# Nanobody replacements against a viral nucleoside diphosphate kinase

The target is a nucleoside diphosphate kinase from unclassified viruses.

Target sequence: MNQRTFALVKSGAVSRGSVPRILDIIRAGGLEIVREEAVVPLSLDVAKQLYCGKEDMPYWTILMVSVTGSSGVYAMVLEGPDAVKKWRAMMGASKCDGSPTWRDTIRGRFGGPGEADNAVHGSDSPEAAEREIELFFPCVKH

Starting nanobody, numbered sequentially rather than by an antibody scheme: QVQLVESGGGLVQPGRSLRLSCAASGYDIRNYLMAWYRQAPGKQRELVASILGGIFIHYADSVKGRFTISRDNGKNTVYLQMNSLKPEDTAVYYCNVVIGDYWGQGTQVTVSS

Structure prediction before any mutation:
Amino acid sequence: MNQRTFALVKSGAVSRGSVPRILDIIRAGGLEIVREEAVVPLSLDVAKQLYCGKEDMPYWTILMVSVTGSSGVYAMVLEGPDAVKKWRAMMGASKCDGSPTWRDTIRGRFGGPGEADNAVHGSDSPEAAEREIELFFPCVKH
Amino acid sequence: QVQLVESGGGLVQPGRSLRLSCAASGYDIRNYLMAWYRQAPGKQRELVASILGGIFIHYADSVKGRFTISRDNGKNTVYLQMNSLKPEDTAVYYCNVVIGDYWGQGTQVTVSS
């Protein structure tokens, strides 16, 4: 079953030139990049929509900072079997969790020193993926 | 000190099988994205297969149905079972820890009449 998910390289990783390597890793995992676009910069309005429902969380400001840097973000639609779960497994935990495996996740390898700089975003469910894809890649082409 | 040592390559006739092994040391391969790549003379290195955990497996179209990637966590080893080999499969095969960007030295597979 081919499934689509939304994936984003966040501003910190973009500023460090990590996008080409992250794309290679995505392809090595067997996910196809079916849409891709640099968004420079991501507007605060779109950032708020991406993280809709998290406005009251203590980490809200961290989320906004993570995607609104001047280097922009790199947005993608990934496709493959179990793409939502597969991408999230490749991404790793959003913070260093002390596990021996975290350093060999995309977040562990390409994240920066700050809390806001965890390299990548991925949809947490197929329903979230559908909404996030539409946000960045509206279906105006039928 | 991560080392990946490939073995199991050789010269075989078309239609035969080989099993490649990639033994890892200094690195626990459990739960990491591991891949086999190959490179024929004069060509770019290409992905053959990858495995993440024991669940997420991918194959290049050219090898689907003929090759099987697997791992043995107890031996810290990744395998590539190559069945129904064709001359087009002739290449140096490399084991790779994808995210960490560690590579083995490669093992030659030659498929020839």

Nothing here is measured in an assay; all structures and effects on binding are a model's predictions.

## 1. L33A and S50A

Q: What happens when L33A in CDR1 and S50A in CDR2 trim two binder side chains?

A: Computed binding goes down sharply. In the starting design, Leu33 rests against target Ala28 and Gly29 at the end of a helix, and Ser50 hydrogen-bonds to the backbone of that alanine. The replacements remove most of the leucine's bulk and the serine's hydroxyl, and the model finds no reliable placement for the binder. Either loss could be responsible.

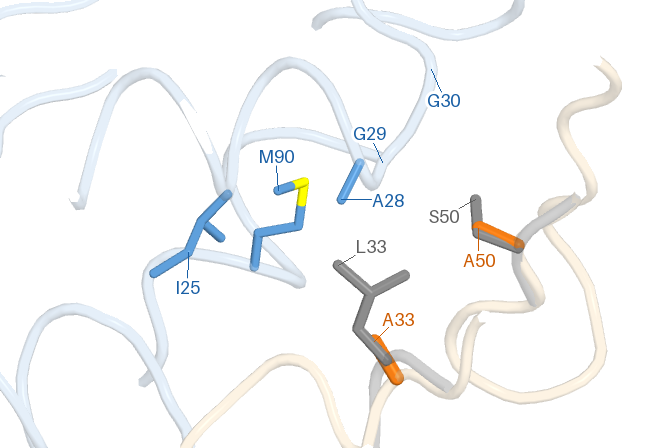
L33A and S50A are overlaid on the earlier pose near target Ala28 and Gly29, with old side chains gray, new ones orange and target residues blue. Only one of the repeated predictions is pictured each time, with dashes for its possible hydrogen bonds; only those that persist from model to model count as bonds in the text.

## 2. L33I and I57L

Q: How does the starting design respond to two isomer swaps, L33I in CDR1 and I57L in CDR2?

A: The predicted effect is strongly negative. Binder Leu33 originally meets target Ala28 and Gly29, whereas binder Ile57 only grazes target Lys86. Isoleucine branches closer to the backbone than leucine and may fit poorly at position 33, but without a trustworthy complex this remains a guess.

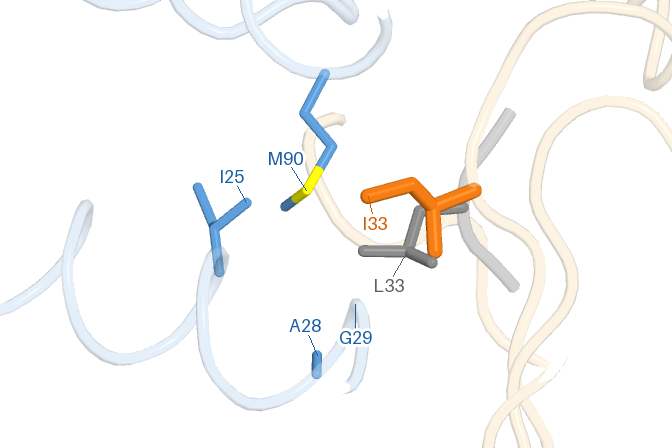
L33I is shown with target Ala28, Gly29 and Met90.

## 3. S50T, L52W and I57V

Q: What follows from making S50T, L52W and I57V together in CDR2?

A: This candidate is far less likely to bind, by the model, and its position on the target is uncertain. Threonine keeps the hydroxyl of binder Ser50 but adds a methyl group near the bond to target Ala28. Tryptophan is much larger than binder Leu52, which lies against target Ala89. Crowding is plausible, though no single replacement can be blamed.

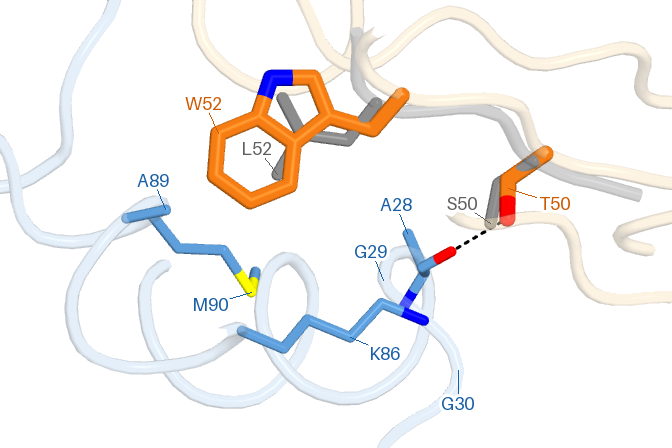
L52W and S50T appear beside target Ala28, Lys86 and Ala89.

## 4. H58T and I99L

Q: How does a candidate with H58T in CDR2 and I99L in CDR3 compare with the start?

A: The pair is predicted to impair binding severely. Binder His58 originally covers target Gly30, while binder Ile99 nestles among target Ile25, Asp104, Thr105 and Arg109. No dependable arrangement emerges afterward. Losing the ring at 58, reshaping the hydrophobic side chain at 99, or both may spoil the fit.

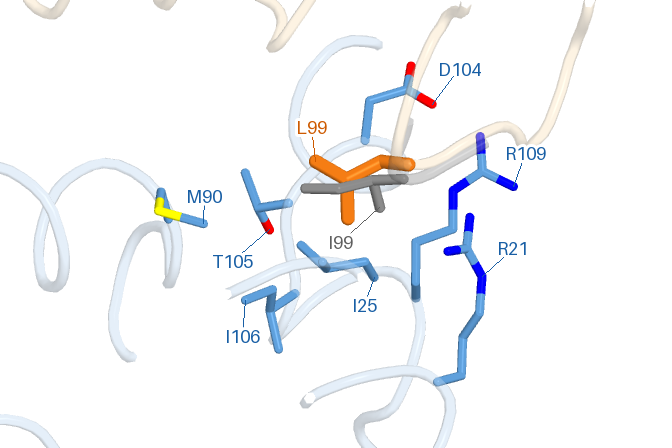
I99L is drawn among target Ile25, Asp104, Thr105 and Arg109.

## 5. F56L and V98T

Q: What do F56L in CDR2 and V98T in CDR3 do to the starting design?

A: Computed binding falls steeply, and the model cannot settle on a complex. Binder Phe56 originally lies along target Lys85 and Lys86, whose long carbon chains can suit an aromatic face. Binder Val98 touches target Ile25 and Ala28 and makes a backbone hydrogen bond to Arg21. Removing the ring and putting a hydroxyl into a nonpolar contact could each be costly.

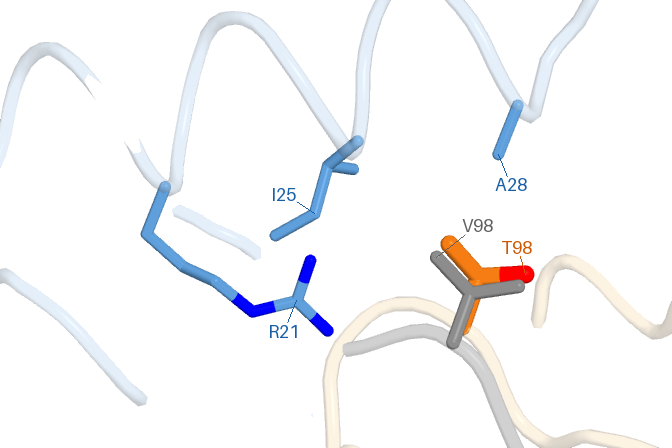
V98T is shown with target Arg21, Ile25 and Ala28.

## 6. H58F and I99L

Q: What if I99L in CDR3 is paired with H58F in CDR2?

A: The predicted effect is negative. Binder Phe58 covers target Gly30 as histidine does, and binder Leu99 keeps the isoleucine's partners while also reaching target Ile106. These contacts do not explain the decline. However, candidate 4 differs only in having threonine at 58 and fares much worse than the start, which suggests that a ring suits this position.

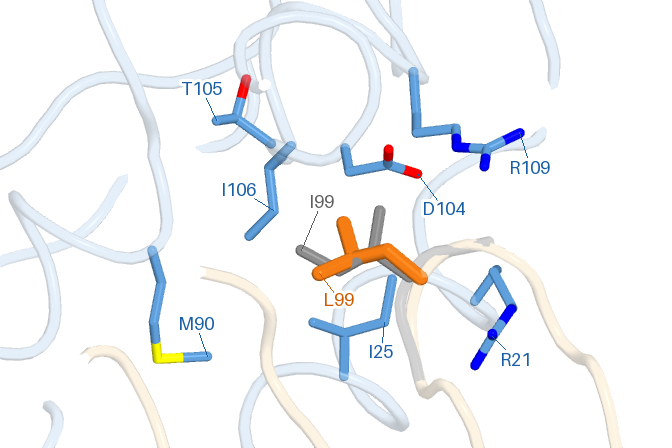
I99L appears with target Ile25, Asp104, Ile106 and Arg109.

## 7. S50L and F56E

Q: How do the CDR2 replacements S50L and F56E affect the starting design?

A: By the model, binding becomes much less likely, with no credible placement of the binder. Leucine's side chain cannot reproduce the hydrogen bond from binder Ser50 to target Ala28. Glutamate at 56 might attract target Lys85 and Lys86, but it gives up the ring that lies against them, and any attraction fails to rescue this pair.

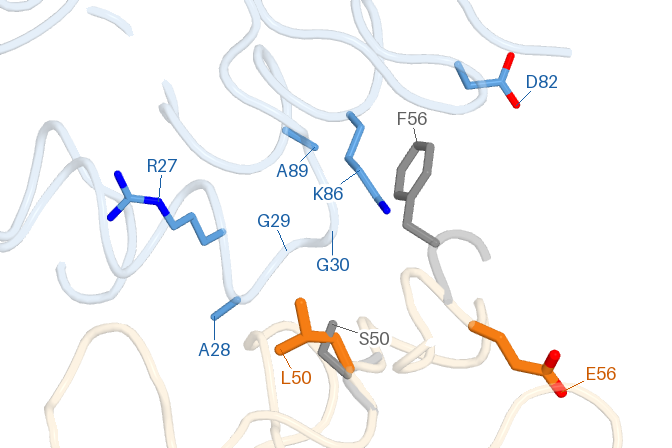
F56E and S50L are overlaid on the earlier pose near target Ala28, Lys86 and Ala89.

## 8. L52W, H58Q and I99E

Q: What results from combining L52W and H58Q in CDR2 with I99E in CDR3?

A: Computed binding drops a long way, so the start remains the best design so far. The replacements add bulk beside target Ala89, remove the ring over Gly30 and bring a negative charge near Ile25 and Asp104. Burying glutamate beside an aspartate is probably unfavorable, but the modelled complex is too uncertain to confirm a cause.

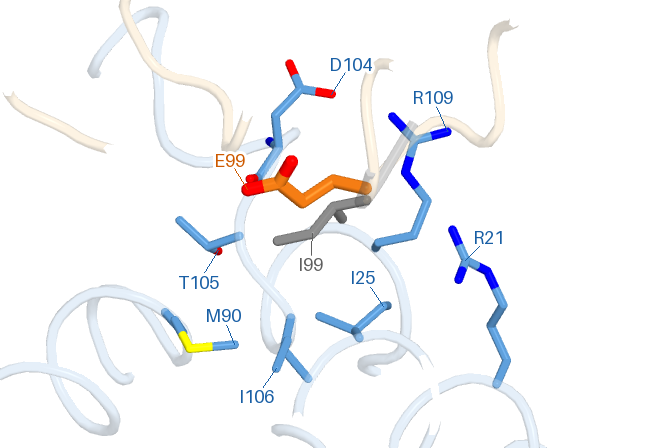
I99E is overlaid on the earlier pose among target Ile25, Asp104 and Arg109.

## 9. Y32P and D101N

Q: What is the effect of Y32P in CDR1 together with D101N in CDR3?

A: They are predicted to improve binding greatly, and both are carried forward. Binder Tyr32 touches target Thr101 and Asp104; proline keeps only Asp104, while binder Asn31 picks up the threonine. Binder Asp101 forms a salt bridge with target Arg21, which the neutral asparagine merely brushes. The contacts do not account for so large a gain, though they suggest that the salt bridge is dispensable.

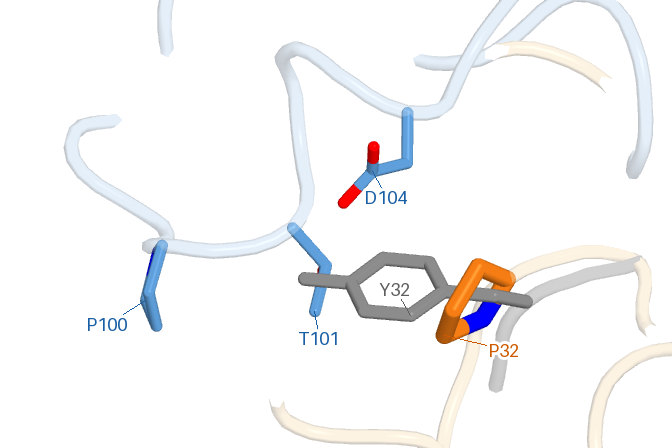
Y32P is shown beside target Pro100, Thr101 and Asp104.

## 10. N31G, G54D and H58Y

Q: How does the best design so far respond to N31G in CDR1 plus G54D and H58Y in CDR2?

A: Computed binding goes up, and all three replacements are kept. Binder Gly31 gives up the contact with target Thr101, and position 54 has no lasting partner before or after. Binder Tyr58 takes over from histidine against target Gly30, where the absence of a side chain lets a flat ring approach the backbone. Tyrosine may fit better there, but its contribution is not isolated.

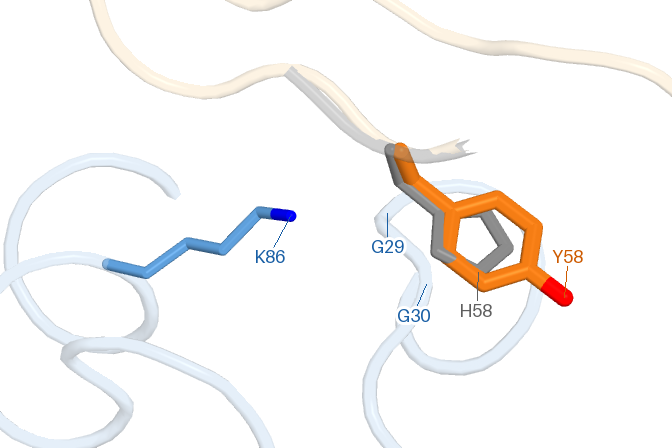
H58Y is drawn with target Gly29, Gly30 and Lys86.

## 11. Y27H and V98P

Q: What changes when Y27H in CDR1 and V98P in CDR3 are added to candidate 10?

A: Predicted binding is essentially unchanged, and neither is adopted. Binder His27 preserves the tyrosine's hydrogen bond to target Asp104 but not its packing. Binder Pro98 retains the backbone hydrogen bond to target Arg21 and the contact with Ala28, while losing Ile25. The surviving hydrogen bonds may explain why the pair is tolerated.

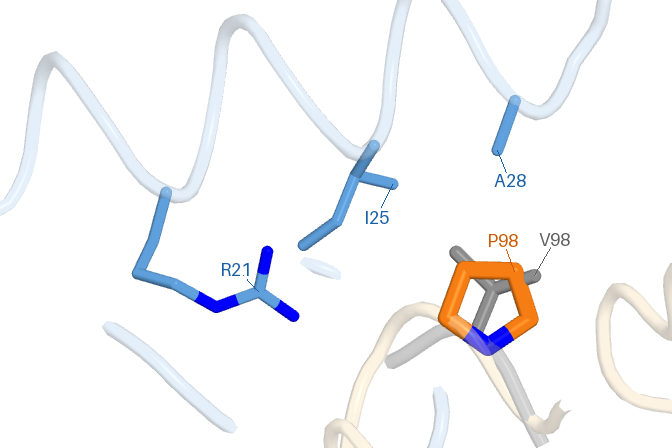
V98P appears with target Arg21, Ile25 and Ala28.

## 12. P32L and G100R

Q: How does candidate 10 fare with P32L in CDR1 and G100R in CDR3?

A: The predicted effect is positive, making this the best design so far. Binder Leu32 reaches target Thr101 as well as Asp104, the proline's only partner. Where glycine scarcely meets target Arg109, binder Arg100 lies against it and hydrogen-bonds to the backbone of target Arg103. The added contacts from the two replacements apparently outweigh the cost of bringing positive charges close together.

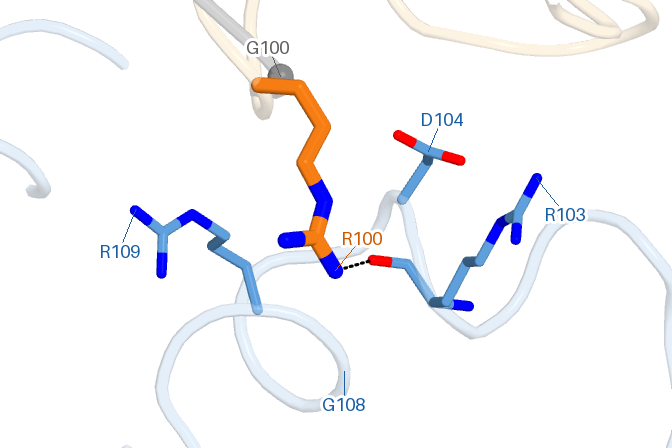
G100R is shown near target Arg103, Asp104 and Arg109.

## 13. L32P, L33I and Y58F

Q: What do L32P and L33I in CDR1, with Y58F in CDR2, do to candidate 12?

A: They make it less likely to bind, by the model, and are set aside. Binder Pro32 loses target Thr101, position 33 trades target Gly29 for Met90, and Phe58 stays over target Gly30. Elsewhere, binder Ile99 gains target Ile106, but binder Tyr27 loses its packing against target Asp104. A looser CDR1 fit is a reasonable inference, although the missing hydroxyl at 58 may also matter.

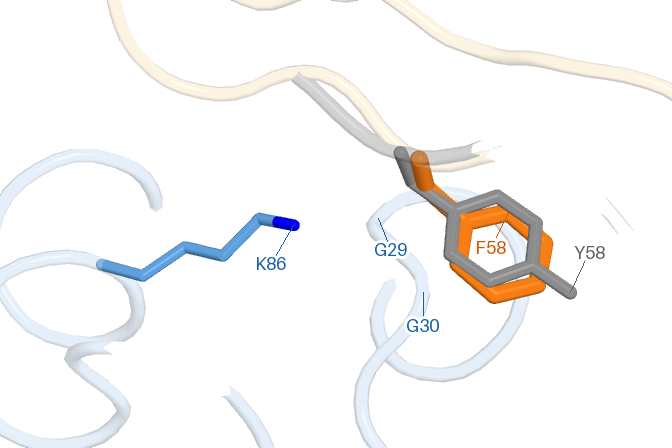
Y58F is drawn beside target Gly29, Gly30 and Lys86.

## 14. R30T and I99W

Q: What happens to the best design so far with R30T in CDR1 and I99W in CDR3?

A: Computed binding goes down substantially. Binder position 30 only skims target Thr101 either way. Binder Trp99 keeps target Asp104, Thr105 and Arg109 but exchanges Ile25 for Met90. Binder Arg100 gains packing against target Arg103, while binder Tyr27 loses its packing against target Asp104. The bulky tryptophan may be displacing the loops around it.

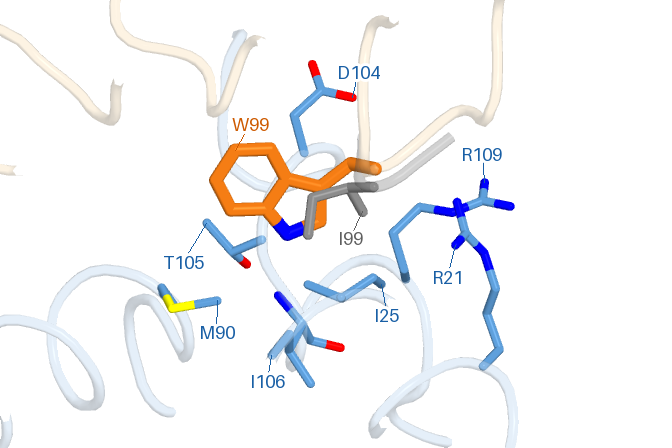
I99W appears among target Ile25, Met90, Asp104 and Arg109.

## 15. D28S and R30K

Q: How do the CDR1 replacements D28S and R30K affect candidate 12?

A: The predicted effect is about neutral, so candidate 12 stays. Neither aspartate nor serine at binder position 28 holds a steady contact, and lysine at 30 grazes target Thr101 just as arginine does. Both positions seem peripheral to the interface.

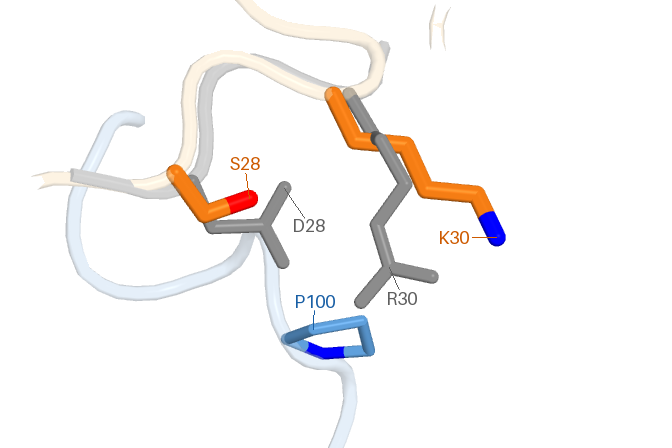
R30K and D28S are shown with target Pro100.

## 16. Y27H and I99Q

Q: What comes of pairing Y27H in CDR1 with I99Q in CDR3?

A: Relative to candidate 12, this is predicted to impair binding heavily. Binder His27 again keeps only the hydrogen bond to target Asp104. Binder Gln99 touches that aspartate and bonds to its backbone, but loses target Ile25, Thr105 and Arg109. Binder Leu33 gains target Ala28, and binder Leu32 loses target Thr101. Since Y27H is tolerated in candidate 11, the polar glutamine is the likelier cause.

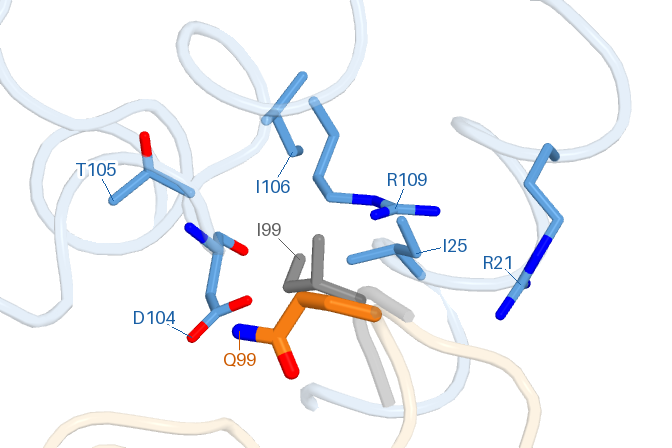
I99Q is drawn among target Ile25, Asp104, Thr105 and Arg109.

## 17. L33I and R100T

Q: How does the best design so far respond to L33I in CDR1 and R100T in CDR3?

A: It becomes far less likely to bind, by the model. The short binder Thr100 loses the hydrogen bond to target Arg103 and only brushes Asp104 and Arg109. As in candidate 13, binder Ile33 meets target Met90 instead of Gly29, and binder Tyr27 loses its packing against target Asp104. That repetition suggests L33I disturbs CDR1, though both replacements may contribute.

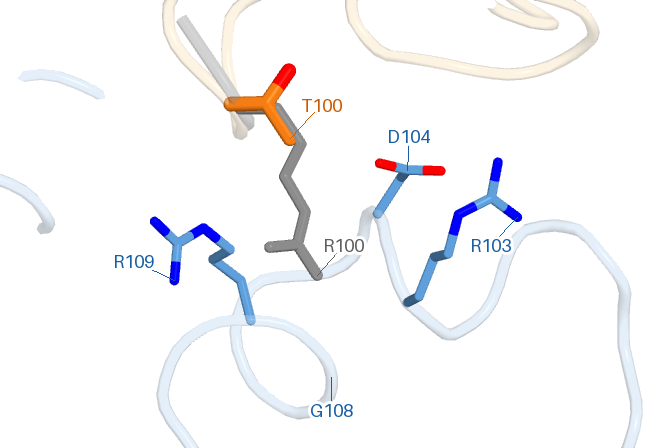
R100T appears near target Arg103, Asp104 and Arg109.

## 18. L32T and I99Q

Q: What do L32T in CDR1 and I99Q in CDR3 do to candidate 12?

A: The predicted effect is large and negative, and neither is kept. Binder Thr32 holds target Asp104 but loses Thr101, while binder Leu33 gains target Ala28. This time binder Gln99 retains target Ile25 and Thr105 and makes a backbone hydrogen bond to Arg109, but no longer packs against that arginine or Asp104. Here, as in candidate 16, glutamine seems unable to fill the site as isoleucine does.

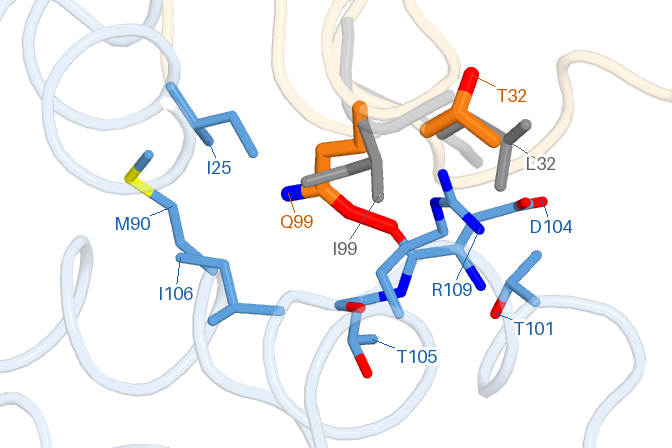
I99Q and L32T are shown with target Ile25, Thr101, Asp104 and Arg109.

## The resulting design and what the target wants

Candidate 12 is the best overall and, by the model, far more likely to bind than the start. It carries N31G, Y32L, G54D, H58Y, G100R and D101N, and its interface is predicted with confidence.

Final sequence: QVQLVESGGGLVQPGRSLRLSCAASGYDIRGLLMAWYRQAPGKQRELVASILGDIFIYYADSVKGRFTISRDNGKNTVYLQMNSLKPEDTAVYYCNVVIRNYWGQGTQVTVSS

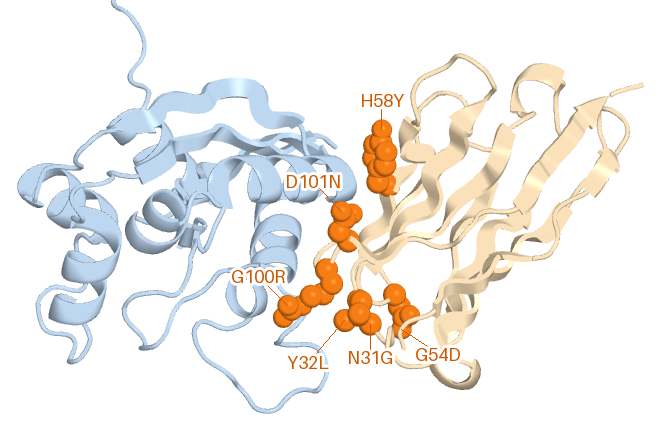
The whole final complex shows the target in pale blue and the binder in pale orange, with side chains that differ from the start as orange spheres.

In CDR3, the predictions favor a compact hydrophobic isoleucine at 99, seated among target Ile25, Asp104, Thr105 and Arg109. Beside it, they favor a backbone hydrogen bond from position 98 to target Arg21 and a long arginine at 100 that reaches the backbone of target Arg103. Binder position 101 can be neutral.

In CDR1, the favored design sets Tyr27 and Leu32 against target Asp104, and Leu33 against target Gly29. Framework Leu47 and the small hydroxyl side chain of CDR2 Ser50 meet target Ala28. Also in CDR2, the medium-sized Leu52 touches target Ala89 and Met90, the ring of Phe56 lies along target Lys85 and Lys86, and the ring of Tyr58 covers target Gly30.

The predictions disfavor candidates with polar or very bulky residues at binder position 99, alanine or isoleucine at 33, tryptophan at 52, a replaced Ser50, or no ring at 56 or 58. Because every candidate combines replacements, these preferences for single positions remain inferences.